# Side-chain replacements in a minibinder against an L-PSP endoribonuclease

The target is an endoribonuclease L-PSP protein from an unclassified Rutstroemia.

Target sequence: MQPILCSKIPARKSFSVRLQSSHATKTPFAIYCSGQLPTGLDGKVVKGTMKDMTRACLSNLKDVLTAADSSLDKIVKVQIFLTRMKDFAEMNEEYVQWIKHAPARSCVAVKQLPKGVDIEIECVALP

Starting binder: GKSIEERAEAIIRILQRNGIEIFIKNLKGLFTDEELEAILKVAEKYVDDPESFKEELKKVLKQ

Predicted complex (target, then binder):
């Protein structure tokens, strides 16, 4: 019997455009993390408030950094993409619970994000 | 850095979230080709046995 994971969708040519996934690039000087969507362990967008979505993004980002032998406290730059700037204060209430050393940060509103989500977070961290 | 156990658990969560084929594509920037190949062999062999997967993955990360 084939393992369930081996039947997952192979990369399709129509998906050659950039996917917003947990990809990161580790160099000797920095780890460049792809944007994280607010997805749970089942790969589906979490339901809930902007705080819940922010928490999911940061939890996913923490997993990527941990896999790379780094940590959230080594982040030097964060970029937050929202679809509505009215969500900034609620996002920030959750964000400050996770990122306490005040790294450089930009937050912008964009027209759309993948999977129709309202937040995506990427970062650069030290190894 | 993080403990080997914490790293293994994080890698497993990334795999669960993304599936094995997308996981491989997305993690090639975090690991050497040799490390990625070793992780893939463990994942293929133990995908249905999470505890063995974690223990074998820890051995790969320990090098």
């Amino acid at each position: 019997m084939q393992p369930i994971l081996c039947s997952k969708i192979p990369a399709r040519k129509s998906f050659s455009v950039r996917l917003q996934s947990s990809h990161a690039t580790k160099t000797p000087f920095a780890i460049y993390c792809s944007g994280q969507l607010p997805t749970g362990l089942d790969g589906k967008v979490v339901k809930g408030t902007m705080k819940d979505m922010t928490r999911a993004c940061l939890s996913n980002l923490k997993d990527v950094l941990t896999a790379a032998d780094s940590s959230l406290d080594k982040i030097v730059k964060v970029q937050i993409f929202l679809t509505r700037m009215k969500d900034f204060a609620e996002m920030n209430e959750e964000y400050v619970q996770w990122i306490k050393h005040a790294p450089a940060r930009s937050c912008v509103a964009v027209k759309q994000l993948p999977k129709g989500v309202d937040i995506e977070i990427e970062c650069v961290a030290l190894p | 850095g993080k403990s080997i156990e914490e790293r293994a658990e994080a890698i497993i969560r990334i795999l669960q979230r993304n599936g094995i084929e997308i996981f491989i594509k997305n993690l090639k920037g975090l690991f050497t080709d040799e490390e990625l190949e070793a992780i893939l062999k463990v994942a293929e062999k133990y995908v249905d046995d999470p505890e063995s997967f974690k223990e074998e993955l820890k051995k790969v990360l320990k090098q």

Every structure and outcome here comes from computational prediction, and none is measured in an assay.

## 1. Ala10→Tyr

Problem: Binder Ala10, in helix 1, rests against target Asp63, Thr66 and Ala67. Is Ala10→Tyr an improvement or a regression?

Solution: A predicted regression, with no reliable placement on the target. The ring probably needs more room than the target helix allows.

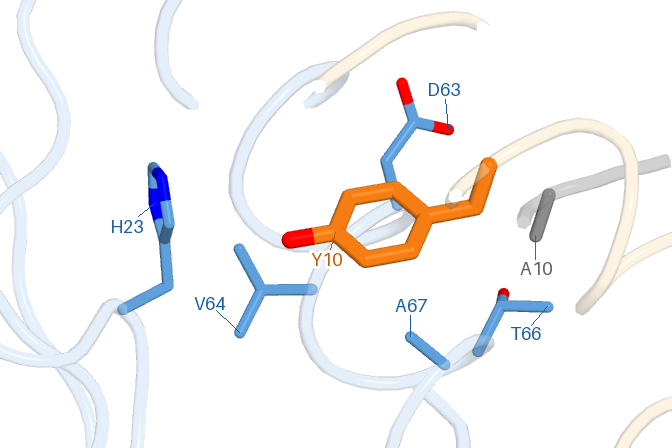
Ala10→Tyr, with the old side chain gray, the new one orange and target residues, including Asp63, Thr66 and Ala67, blue. Here and below, any dashes link polar atoms that lie close in one sampled model; a bond that most other predictions lack is treated as absent in the text.

## 2. Arg17→Tyr and Asp48→Leu

Problem: Binder Arg17 hydrogen-bonds to target Asn60 and forms a salt bridge with target Asp63; binder Asp48 has no lasting contact. Do Arg17→Tyr and Asp48→Leu hurt binding?

Solution: Yes, predicted binding suffers. The pose is uncertain. Losing arginine's charge pairing may be responsible, though the replacements are not separated.

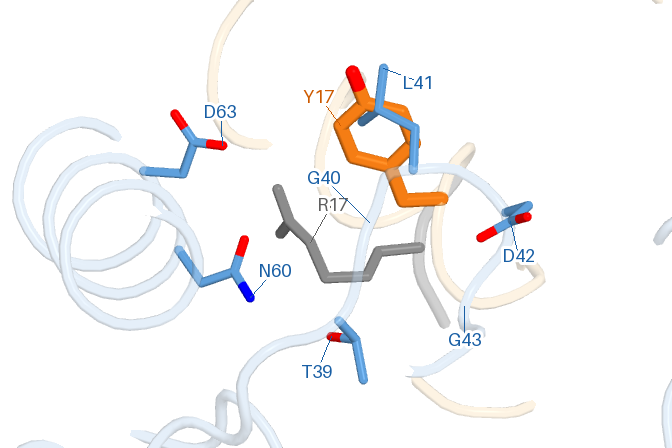
Arg17→Tyr, overlaid on the earlier pose near target Asn60 and Asp63.

## 3. Arg7→Leu and Arg13→Lys

Problem: Binder Arg7 hydrogen-bonds to the target's Ala67 backbone and touches its Asp69. Binder Arg13 meets target Leu41 and pairs with target Asp63. Do Arg7→Leu and Arg13→Lys strengthen binding?

Solution: No, modelled binding weakens, and no clear pose emerges. Leucine's side chain cannot donate that hydrogen bond, and lysine has a shorter reach; either could matter.

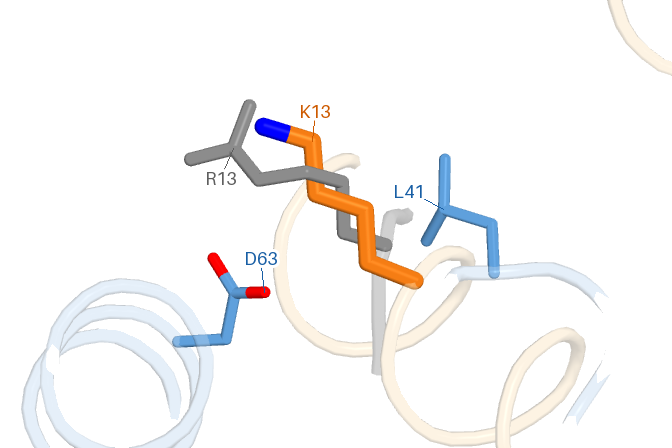
Arg13→Lys beside target Leu41 and Asp63.

## 4. Pro50→Lys

Problem: Binder Pro50, in helix 4, makes no consistent target contact. Does Pro50→Lys improve on the incumbent or fall behind?

Solution: Neither; it is predicted to perform on par, and the starting design stays. Lysine finds no regular partner either.

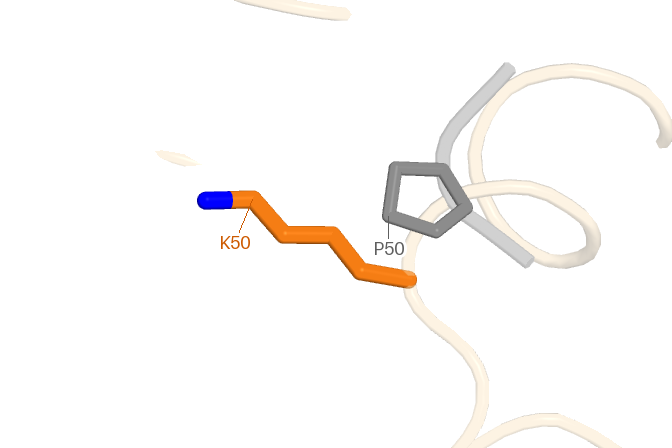
Pro50→Lys, with no target residue close enough to show.

## 5. Arg7→Asp and Ile14→Met

Problem: Binder Arg7 contacts target Ala67 and Asp69, while binder Ile14 lies against target Asp63 and Val64. Do Arg7→Asp and Ile14→Met harm binding?

Solution: Yes, computed binding drops, leaving the pose unresolved. The new aspartate may repel target Asp69; methionine's share is unknown.

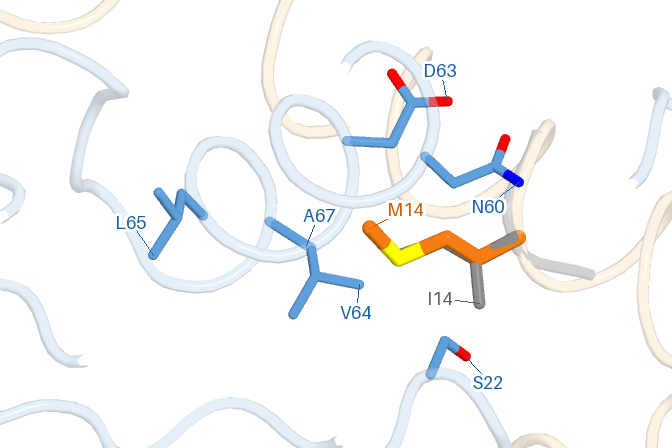
Ile14→Met, overlaid on the earlier pose near target Asp63 and Val64.

## 6. Ala10→Pro and Phe31→Tyr

Problem: Binder Ala10 sits against target Asp63, Thr66 and Ala67, and binder loop residue Phe31 grazes that alanine. Do Ala10→Pro and Phe31→Tyr strengthen binding?

Solution: No, predicted binding gets weaker, without a dependable pose. Proline may distort helix 1, although tyrosine could contribute.

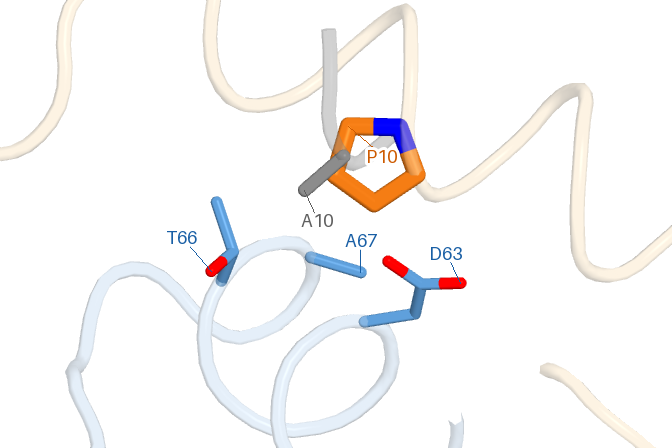
Ala10→Pro beside target Asp63, Thr66 and Ala67.

## 7. Phe53→Met

Problem: Binder Phe53, in helix 4, has no persistent target contact. Is Phe53→Met a step forward or back?

Solution: A predicted step forward, making it the incumbent. The pose shifts, but methionine gains no lasting partner, so contacts do not explain the result.

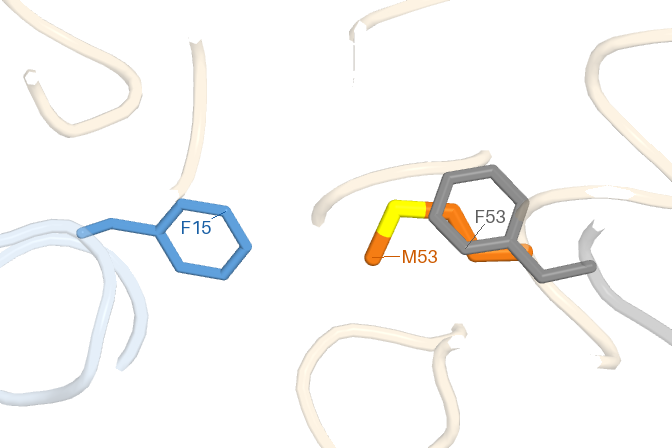
Phe53→Met with target Phe15.

## 8. Ala10→Tyr

Problem: Binder Ala10 still touches target Asp63, Thr66 and Ala67. With Met53 in the binder, does Ala10→Tyr hurt?

Solution: Yes, predicted binding suffers badly. The pose is again uncertain, consistent with too little space for a ring.

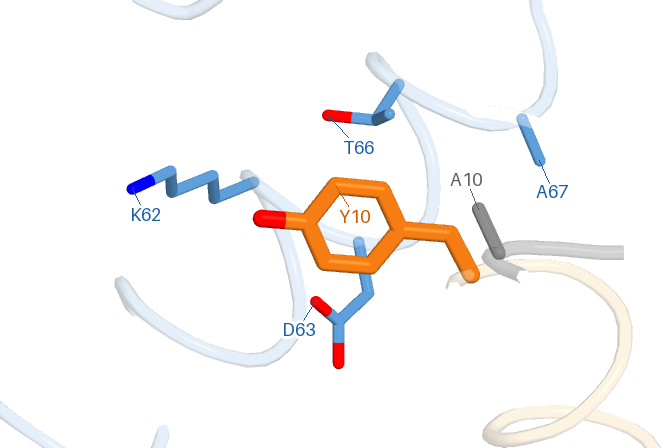
Ala10→Tyr near target Lys62, Asp63, Thr66 and Ala67.

## 9. Gln16→Ala and Leu30→Asp

Problem: Binder Gln16, in helix 1, brushes target Leu41; binder loop residue Leu30 nestles against target Ala24 and Ala68. Do Gln16→Ala and Leu30→Asp tighten binding?

Solution: No, it is expected to weaken, and the pose is unclear. Placing a charge against two alanines is a plausible cost, though not isolated here.

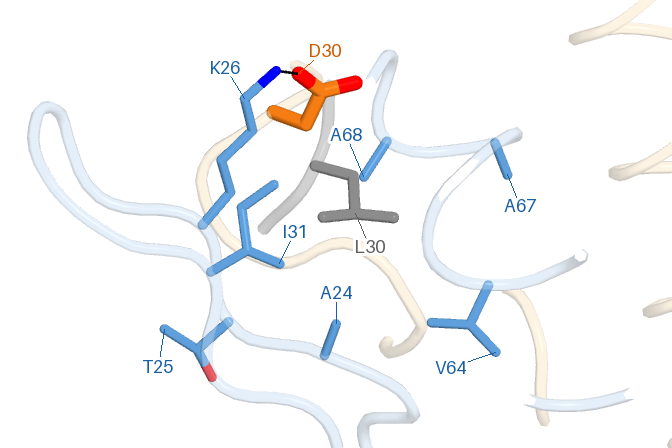
Leu30→Asp near target Ala24, Lys26 and Ala68.

## 10. Ile14→Val

Problem: Binder Ile14, in helix 1, touches target Asp63 and Val64. Is Ile14→Val an improvement or a regression?

Solution: Neither; predicted binding is similar, and isoleucine stays. Valine reaches the same residues in a different pose, suggesting that a smaller branched hydrophobe suffices.

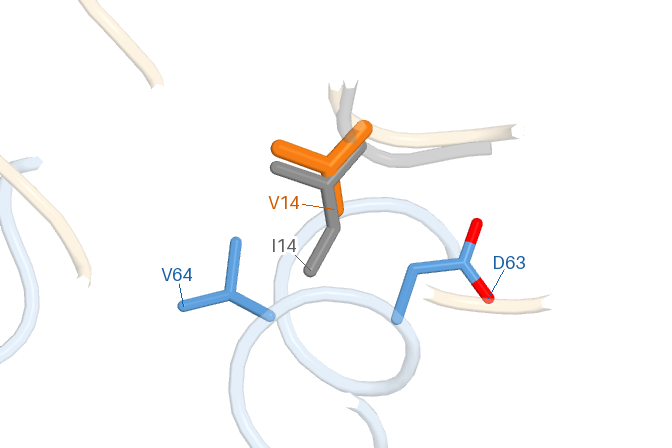
Ile14→Val by target Asp63 and Val64, with the old binder overlaid on the new pose.

## 11. Glu44→Asp

Problem: Binder Glu44, in helix 3, lacks a regular target partner. Does Glu44→Asp hurt binding?

Solution: No, it is essentially neutral in the prediction and is not kept. Aspartate retains the charge and likewise makes no lasting contact.

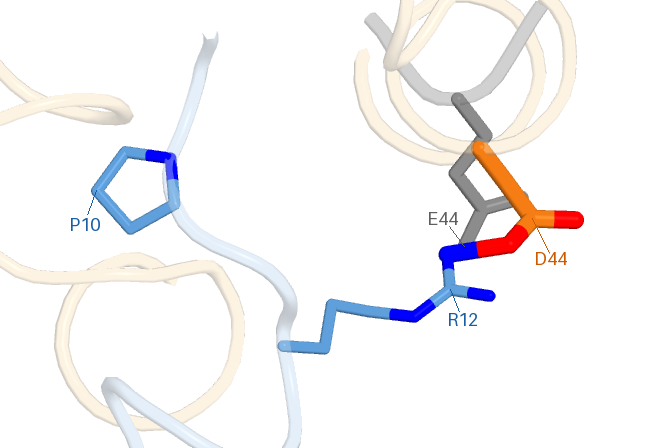
Glu44→Asp with target Pro10 and Arg12.

## 12. Arg17→Tyr and Gly19→Trp

Problem: Binder Arg17 bonds with target Asn60 and Asp63; Gly19, in the following binder loop, has no stable contact. Do Arg17→Tyr and Gly19→Trp strengthen binding?

Solution: No, modelled binding gets much weaker, with no trustworthy pose. Tyrosine cannot form the salt bridge, and tryptophan may strain a turn suited to glycine.

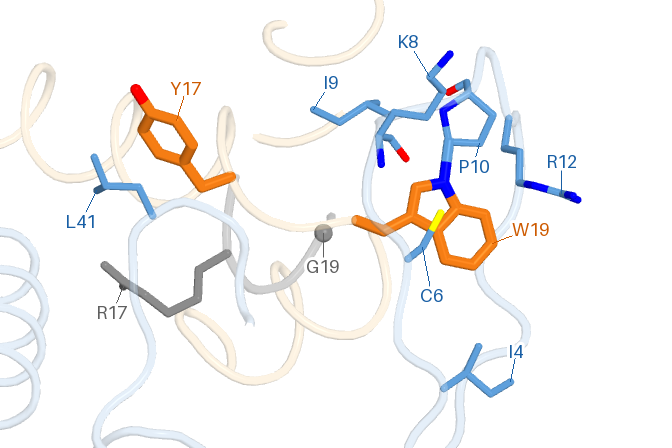
Arg17→Tyr and Gly19→Trp with target residues including Ile9, Arg12 and Leu41.

## 13. Leu27→Phe and Val47→Arg

Problem: In the binder's loops, Leu27 skims target Ser22 and Ala24, and Val47 touches target Ile9. Are Leu27→Phe and Val47→Arg a gain or a loss?

Solution: A predicted gain, and both carry forward. Binder Phe27 lies against target His23 and Val64, binder Arg47 has no regular partner, and binder Arg7 adds packing against target Ala67. The ring may fill space better, but neither replacement is tested alone.

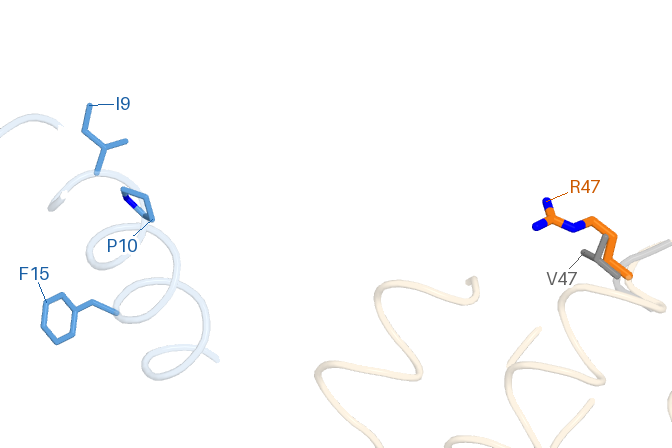
Val47→Arg with target Ile9, Pro10 and Phe15.

## 14. Pro50→Lys

Problem: Binder Pro50 still has no consistent target contact. Does Pro50→Lys harm the current incumbent?

Solution: No, it helps predicted binding and is kept. Lysine gains no lasting contact, and binder Arg7 loses its packing against target Ala67. The contacts leave unexplained why a previously neutral replacement now helps.

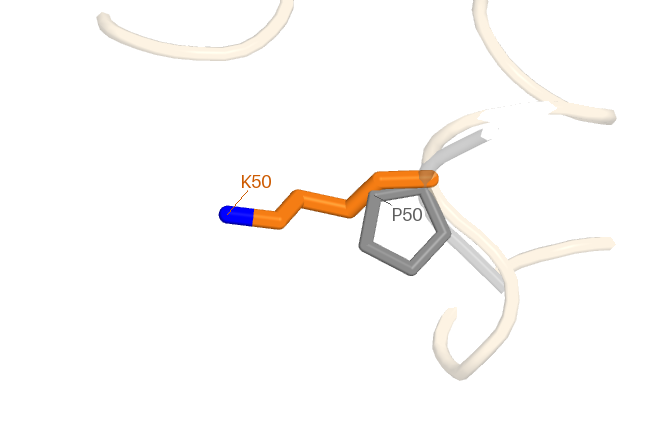
Pro50→Lys, with no target residue within drawing range.

## 15. Ala10→Glu and Arg13→Gln

Problem: Binder Ala10 touches target Asp63 and Thr66; binder Arg13 meets target Leu41 and pairs with that aspartate. Do Ala10→Glu and Arg13→Gln strengthen binding?

Solution: No, computed binding falls sharply, and the pose is unresolved. Adding a negative charge while removing a positive one probably suits target Asp63 poorly.

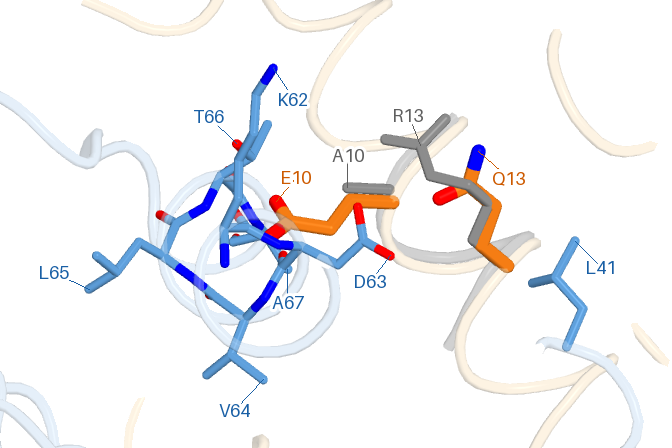
Ala10→Glu and Arg13→Gln, overlaid on the earlier pose near target Leu41, Asp63 and Thr66.

## 16. Ala10→Gly and Asn18→Pro

Problem: Binder Ala10 rests on target Asp63 and Thr66, while binder Asn18 grazes target His23. Are Ala10→Gly and Asn18→Pro an improvement or a regression?

Solution: A large predicted regression, without a reliable pose. Both glycine and proline may destabilize helix 1.

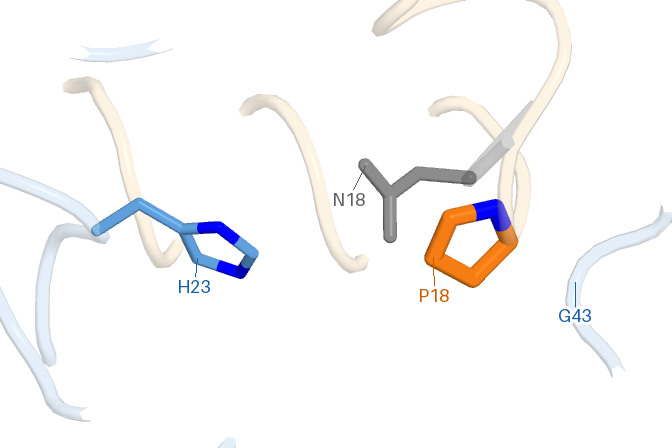
Asn18→Pro, overlaid on the earlier pose near target His23 and Gly43.

## 17. Glu6→Leu and Arg7→Asn

Problem: In binder helix 1, Glu6 brushes target Thr66, and Arg7 engages the target's Ala67 backbone and Asp69. Do Glu6→Leu and Arg7→Asn hurt binding?

Solution: Yes, predicted binding suffers greatly, and placement is uncertain. Asparagine may be too short to substitute for arginine; leucine's effect is unknown.

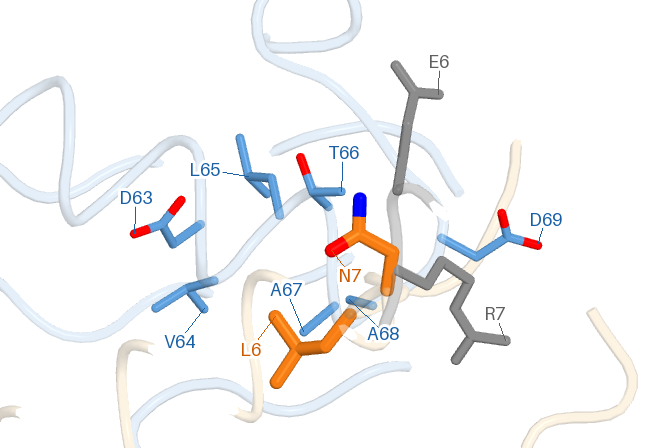
Glu6→Leu and Arg7→Asn, overlaid on the earlier pose near target Thr66, Ala67 and Asp69.

## 18. Asn18→Leu and Glu35→Gln

Problem: Binder Asn18 only just reaches target His23, and binder Glu35, in helix 3, has no lasting contact. Do Asn18→Leu and Glu35→Gln strengthen binding?

Solution: Yes, modelled binding strengthens, and both join the incumbent. Binder Leu18 settles against target His23, which loses a hydrogen bond with binder Asn26. Binder Arg17 trades its salt bridge to target Asp63 for contact with target Thr39 and a backbone-to-backbone hydrogen bond with target Leu41. Leucine's packing may help, but the credit belongs to the pair.

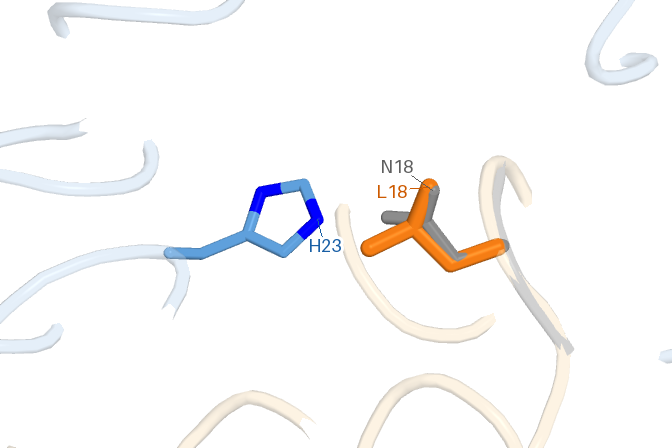
Asn18→Leu beside target His23, with the old binder overlaid on the new pose.

## 19. Phe27→Tyr

Problem: Binder Phe27 lies against target His23 and Val64. Does Phe27→Tyr improve on the incumbent or fall behind?

Solution: It is predicted to fall behind, so phenylalanine stays. Tyrosine keeps both contacts, touches target Ala24 and hydrogen-bonds to target Gln36. The pose shifts, bringing binder Ala10 against target Ala67, but binder Leu18 loses its packing on target His23, and binder Arg17 and Gly29 lose hydrogen bonds to target Leu41 and Ser22, respectively. Accommodating the hydroxyl seems to cost more than it returns.

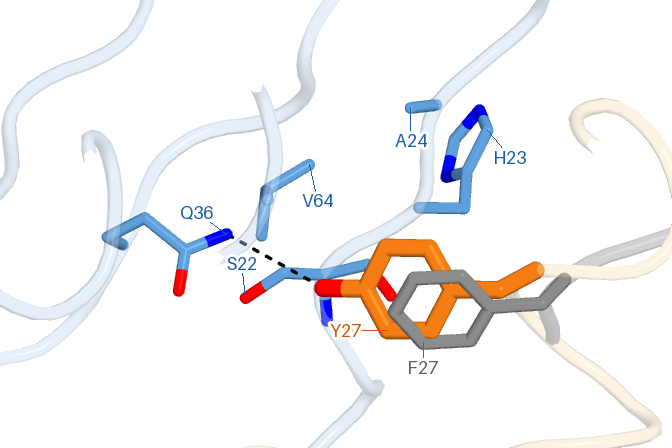
Phe27→Tyr among target Ser22, His23, Ala24, Gln36 and Val64.

## The resulting binder and what the target favors

Design 18 is the best overall, with a confidently modelled interface and far better predicted binding than the start. It carries Asn18→Leu, Leu27→Phe, Glu35→Gln, Val47→Arg, Pro50→Lys and Phe53→Met.

Final binder: GKSIEERAEAIIRILQRLGIEIFIKNFKGLFTDEQLEAILKVAEKYRDDKESMKEELKKVLKQ

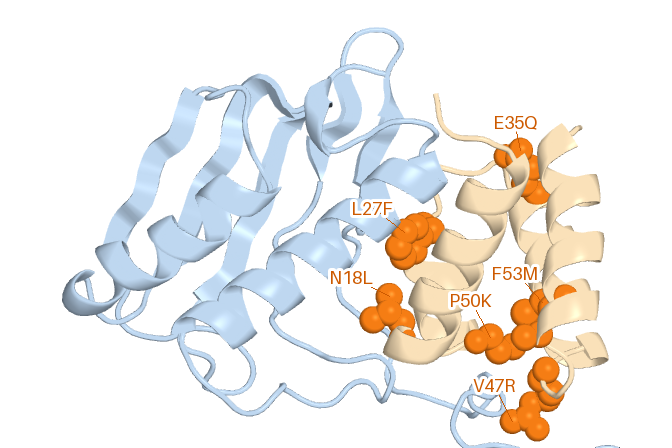
The final complex, with the target pale blue, the binder pale orange and side chains that differ from the start as orange spheres.

The predictions favor an intact binder helix 1 against the target's Asn60 to Asp69 stretch, with a small alanine at 10 and a branched hydrophobe, isoleucine or valine, at 14. They also favor keeping three binder arginines: Arg7 for the target's Ala67 backbone, Arg13 for its Asp63, and Arg17 for hydrogen bonds to its Gln36 and Asn60. The evidence for these arginines comes from paired replacements.

Nonpolar side chains appear to suit the neighboring patch: binder Leu18 and Phe27 on target His23, and binder Leu30 against target Ala24, Lys26 and Ala68. Backbone hydrogen bonds from binder Lys2, Asn26 and Gly29, and a salt bridge from binder Glu21 to target Arg12, extend the modelled interface.

In the binder, the predictions disfavor tyrosine at 10 or 27 and, less certainly, helix breakers in helix 1 or acidic residues at 7, 10 and 30. Positions without lasting contacts, such as 50 and 53, can still matter, and a neutral replacement can be worth revisiting once the rest of the binder changes.